Client: What surface does this nanobody cover on its target, an archaeal HEPN domain protein?

Target: MAEGKIEVLLRVADVNLARAEKRFQADEYDSAVFHASLAVESAANALILELGGVEAKDHRALSGLAAVLRRVKPELLMEGKYVQLIERGREIQREVVYARYPLKVGGKWVTPMEYYTREKTRKIIDDAKFVVGGIKAYFM

Starting nanobody: QVQLQESGGGLVQAGGSLRLSCAASGNTSSIYAMGWYRQAPGKEREFVAGINPVMTVYADSVKGRFTISRDNAKNTVYLQMNSLKPEDTAVYYCAAYDQYKGFAYWGQGTQVTVSS

Consultant: It covers a mostly helical patch with several nonpolar side chains. Binder Y32, A33, F47, V57 and Y97 surround target M78, while binder V54 and M55 rest against target V83. Binder N52 hydrogen-bonds to the backbone of target L77. Every structure and outcome here is computed, and no binding has been measured.

Client: What does the binder replacement V57L do?

Consultant: It is predicted to improve binding, and this variant becomes the running best. In CDR2, leucine keeps valine's contacts with target L77 and M78 and trades P74 for R70, which binder M55 now also touches. The longer nonpolar side chain may fill this space better.

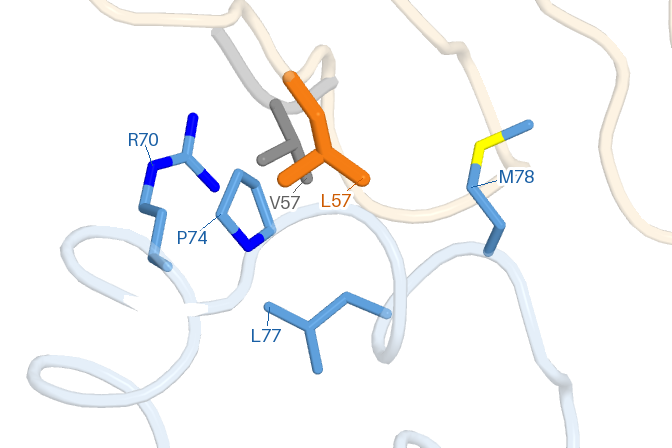
V57L is shown with the old side chain gray, the new one orange, and target R70, P74, L77 and M78 blue. Each close-up shows one of several predicted models, with close polar atoms joined by dashes; only those that persist from model to model count as bonds in the text.

Client: And adding T56P+G102S?

Consultant: The modelled interface improves, so both replacements carry forward. In CDR2, T56's backbone hydrogen bond to target R70 gives way to a glancing contact, and binder M55 leaves target L77. Position 102, in CDR3, has no stable target contact either way. These contacts don't explain the gain.

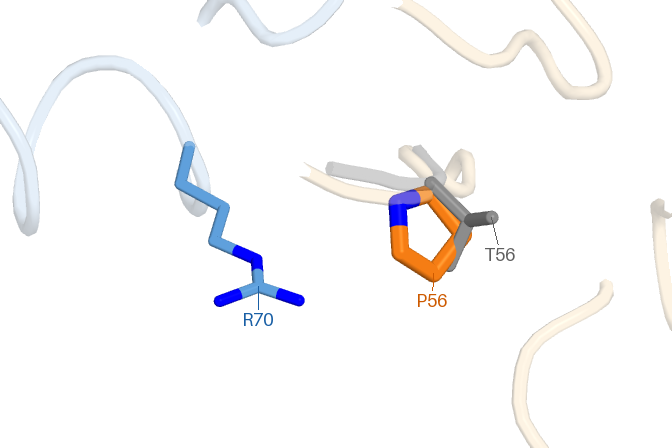
T56P is shown beside target R70.

Client: How does Y32R+P56Y fare?

Consultant: The predicted effect is strongly negative. In the running best, CDR1's Y32 lies against target M78, E79, G80 and V83, and arginine holds none of them. Losing that ring probably outweighs the backbone hydrogen bond Y56 makes to target R70.

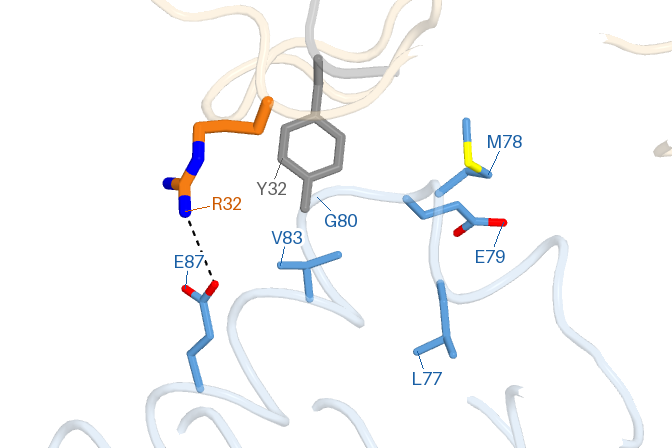
Y32R appears with target M78, E79, G80 and V83.

Client: What about A33R+Y97G?

Consultant: The modelled interface deteriorates sharply. Binder A33 in CDR1 and Y97 in CDR3 both touch target M78, with Y97 also reaching E79, but the variant cannot be placed reliably. Arginine may crowd the methionine while glycine strips away its cover.

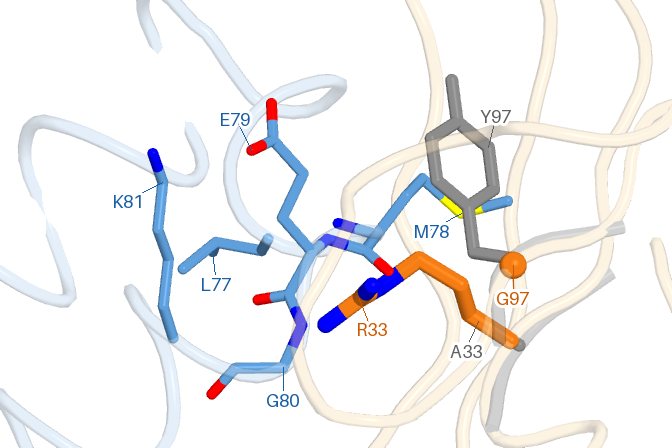
A33R+Y97G is laid onto the earlier design's pose near target M78 and E79.

Client: What happens with Y32S+P56I?

Consultant: This pair is predicted to impair binding. Serine loses Y32's steady target contacts, presumably because it is too short. Binder I56 gains a backbone hydrogen bond to target R70 and binder M55 regains target L77, apparently without making up the difference.

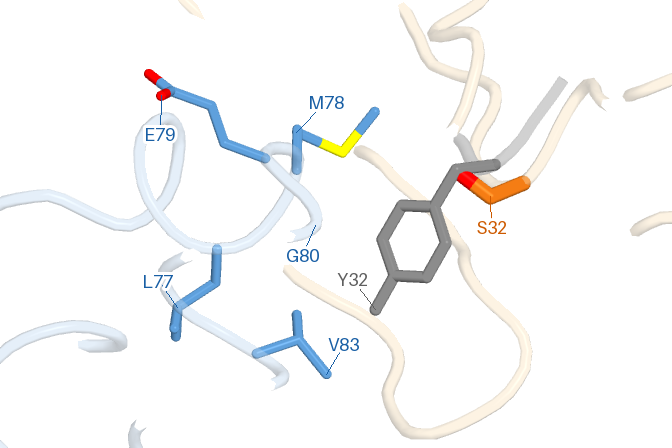
Y32S appears with target M78, E79, G80 and V83.

Client: And L57N+Y58W, both in CDR2?

Consultant: Predicted binding is severely impaired. In the running best, L57 sits against target P74, L77 and M78, while Y58 only grazes R70 and P74. The variant has no dependable placement. Polar asparagine may suit that nonpolar patch poorly, though tryptophan's bulk could contribute.

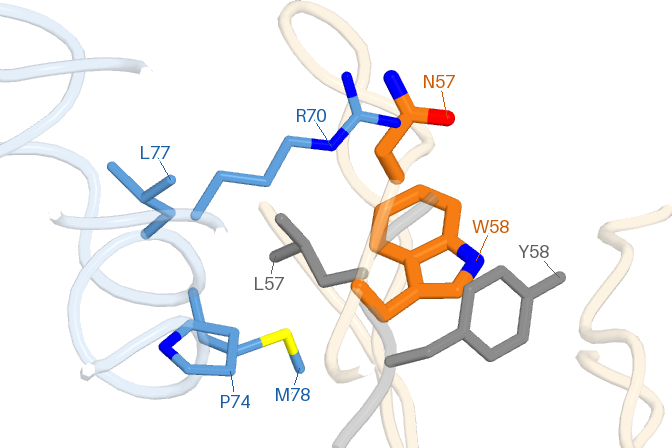
L57N+Y58W is overlaid on the earlier design's pose beside target R70, P74, L77 and M78.

Client: What does Y32V+L57G give?

Consultant: A large negative predicted effect, with no trustworthy binding position. Binder Y32 and L57 both contact target M78 and its neighbours, so shrinking them together probably removes too much packing surface.

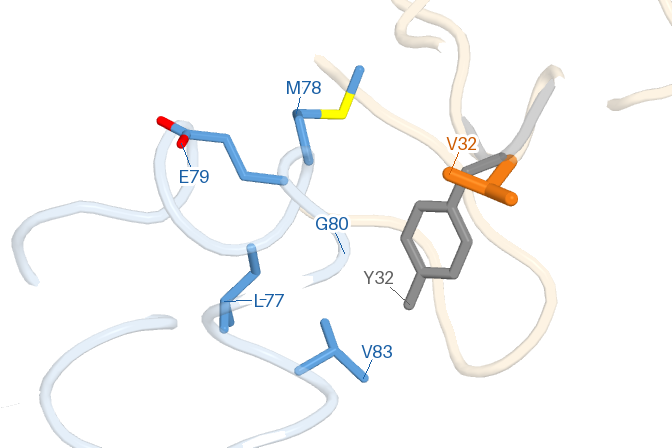
Y32V is laid onto the earlier design's pose near target M78, G80 and V83.

Client: What about Y97D alone?

Consultant: It is predicted to impair binding greatly. Tyrosine rests on target M78 and E79, whereas the aspartate variant finds no convincing fit. This single replacement shows that binder position 97 matters, plausibly because aspartate removes the ring and puts negative charge beside target E79.

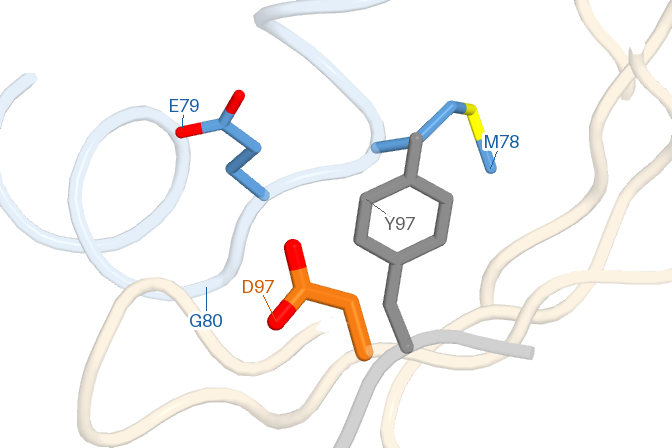
Y97D appears with target M78, E79 and G80.

Client: And Y32L+Y97R?

Consultant: The modelled interface deteriorates badly. Of Y32's contacts, leucine keeps only target G80. Arginine still touches target M78 but loses E79, despite their opposite charges. Broad rings seem to suit this surface better, although the two effects can't be separated.

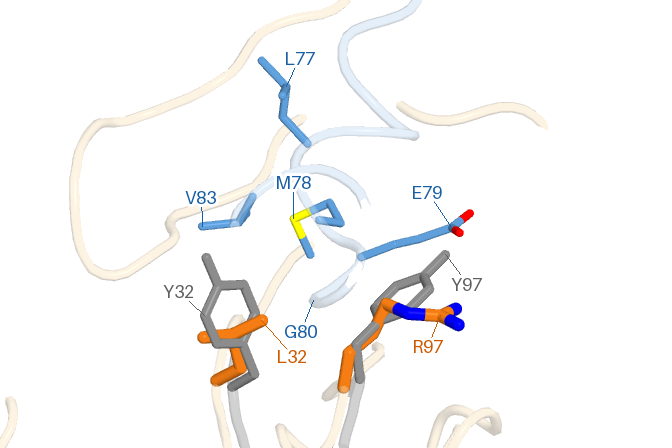
Y32L+Y97R is shown with target M78, E79, G80 and V83.

Client: How does L57V+Y97L compare with the running best?

Consultant: Its predicted effect is heavily negative, and its placement is uncertain. Both binder positions normally touch target M78. Valine at 57 is compatible with the starting interface, though less favored, so losing the ring at 97 probably adds to the damage.

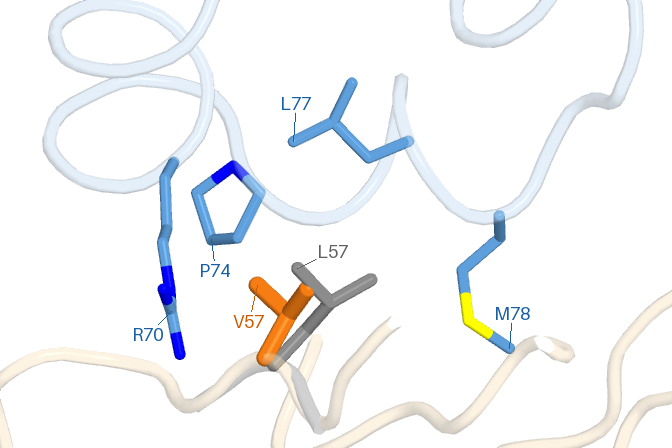
L57V is overlaid on the earlier design's pose beside target P74, L77 and M78.

Client: What about T28I+A33I in CDR1?

Consultant: Binding is predicted to be greatly impaired, and no reliable complex emerges. Binder T28 has no lasting target contact, while A33 lies against target M78. Crowding by the branched isoleucine at 33 is therefore the likelier cause.

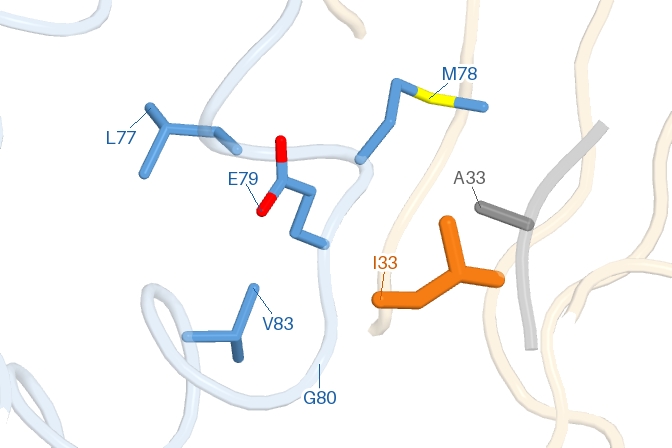
A33I appears with target L77, M78 and E79.

Client: And L57Y by itself?

Consultant: The modelled interface deteriorates severely. Leucine fits against target P74, L77 and M78, but with tyrosine the binder has no credible placement. This site seems to suit a medium aliphatic side chain, with valine a little short and tyrosine too bulky.

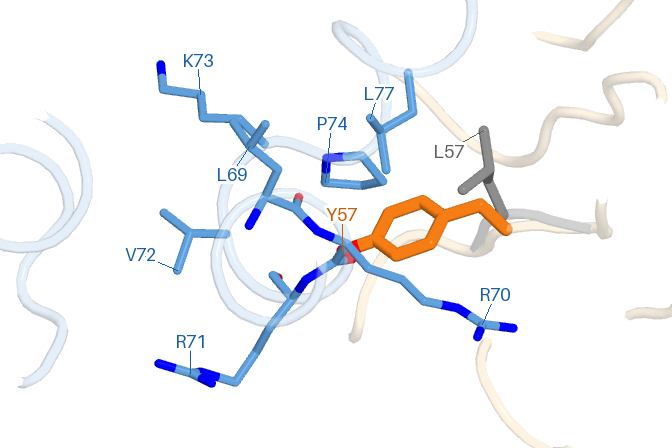
L57Y is laid onto the earlier design's pose near target R70, P74 and L77.

Client: What does Y32H+G50K do?

Consultant: It is predicted to impair binding sharply, leaving the complex ill-defined. Histidine is smaller and more polar than the tyrosine spanning target M78 to V83. Binder G50, in CDR2, just brushes target M78, and there may be no room for lysine.

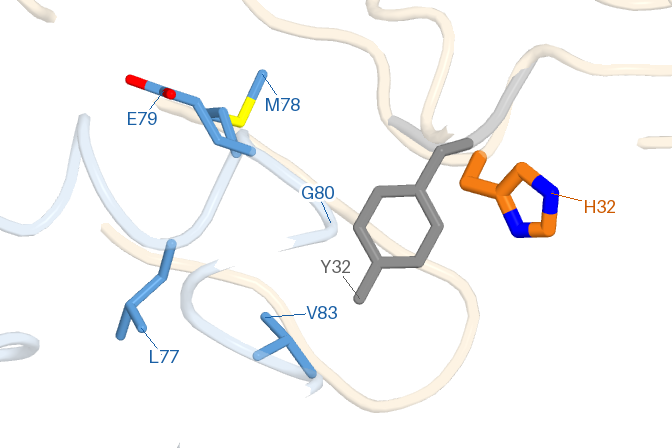
Y32H is overlaid on the earlier design's pose beside target M78, E79, G80 and V83.

Client: How about Y58E+Y97K?

Consultant: The predicted effect is very negative, with no secure placement. Binder Y58 only skims the target, so losing Y97's packing on target M78 and E79 is the stronger suspect. Lysine could in principle pair with E79, but nothing here supports that.

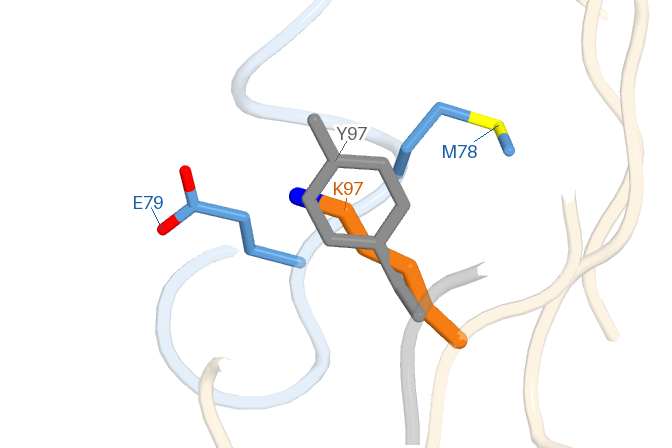
Y97K is shown beside target M78 and E79.

Client: And Y32D+G50E?

Consultant: The modelled interface deteriorates drastically, and the binder's position becomes unclear. The variant loses Y32's ring and puts acidic groups near target M78 and E79. Burying charge and repelling the glutamate are both plausible costs.

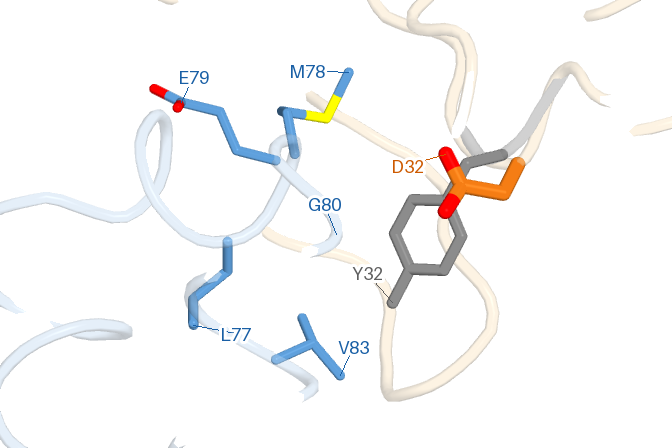
Y32D is laid onto the earlier design's pose near target M78, E79, G80 and V83.

Client: What happens with A33S+N52W?

Consultant: Predicted binding is strongly impaired. Serine keeps touching target M78 and adds a hydrogen bond to its backbone. In CDR2, tryptophan swaps N52's bond to the target L77 backbone for packing on L77 and V83. Binder L57 gains target R70, while binder Y32 leaves M78, E79 and G80 and hydrogen-bonds to target E87. The new contacts apparently cannot offset those lost.

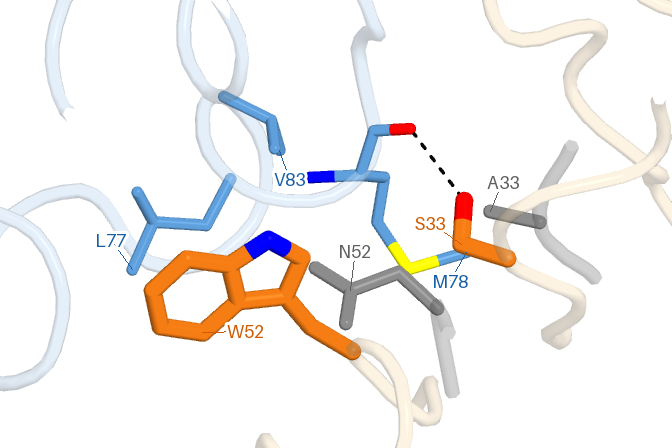
A33S+N52W appears with target L77, M78 and V83.

Client: What about Y32F+I51M?

Consultant: The predicted effect is positive, making this variant the running best. Phenylalanine keeps tyrosine's contacts with target M78, E79, G80 and V83, suggesting the hydroxyl is dispensable. Binder position 51, in CDR2, grazes target M78 before and after. The unchanged contacts don't reveal which replacement helps.

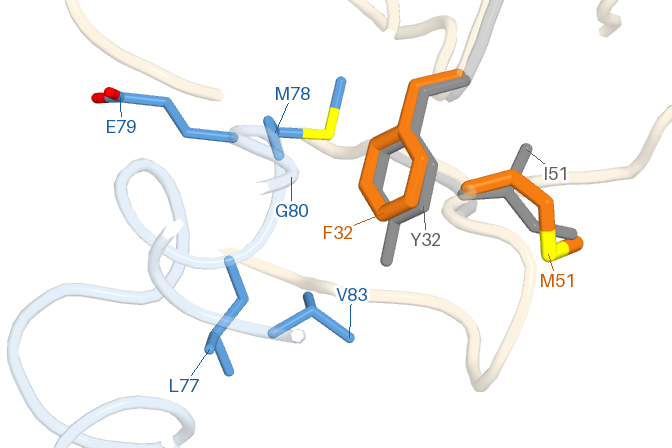
Y32F+I51M is shown with target M78, E79, G80 and V83.

Client: Which design is best overall?

Consultant: The one carrying Y32F+I51M+T56P+V57L+G102S. It is predicted to improve binding greatly over the start, with a confidently modelled interface in which P56's backbone hydrogen-bonds to target R70.

Its sequence: QVQLQESGGGLVQAGGSLRLSCAASGNTSSIFAMGWYRQAPGKEREFVAGMNPVMPLYADSVKGRFTISRDNAKNTVYLQMNSLKPEDTAVYYCAAYDQYKSFAYWGQGTQVTVSS

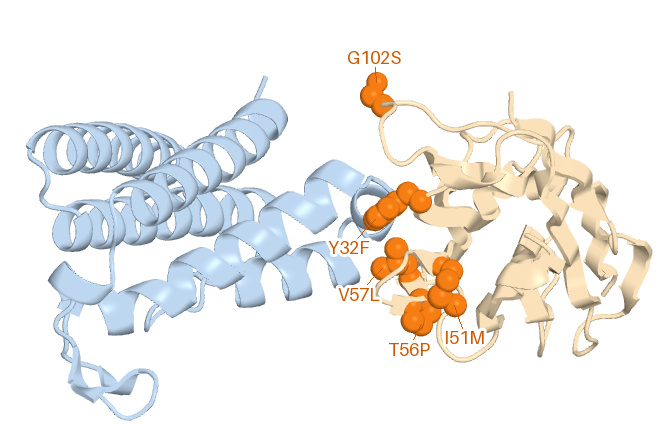
The whole final complex shows the target pale blue, the binder pale orange, and side chains that differ from the start as orange spheres.

Client: So what does this target want from a binder?

Consultant: The predictions favor close, largely nonpolar packing around target M78. On the binder, that means phenylalanine or tyrosine at 32, tyrosine at 97, leucine at 57, and probably small residues at 33 and 50. The best design also keeps N52's hydrogen bond to the target L77 backbone, and framework F47, never varied, against target P74, E75 and M78. Binder M55 and P56 engage target R70.

Much of the evidence comes from paired replacements, but the predictions argue against small, aliphatic or charged residues at binder 32 and 97, bulk at 33, 50 and 52, and a tiny, polar or aromatic residue at 57.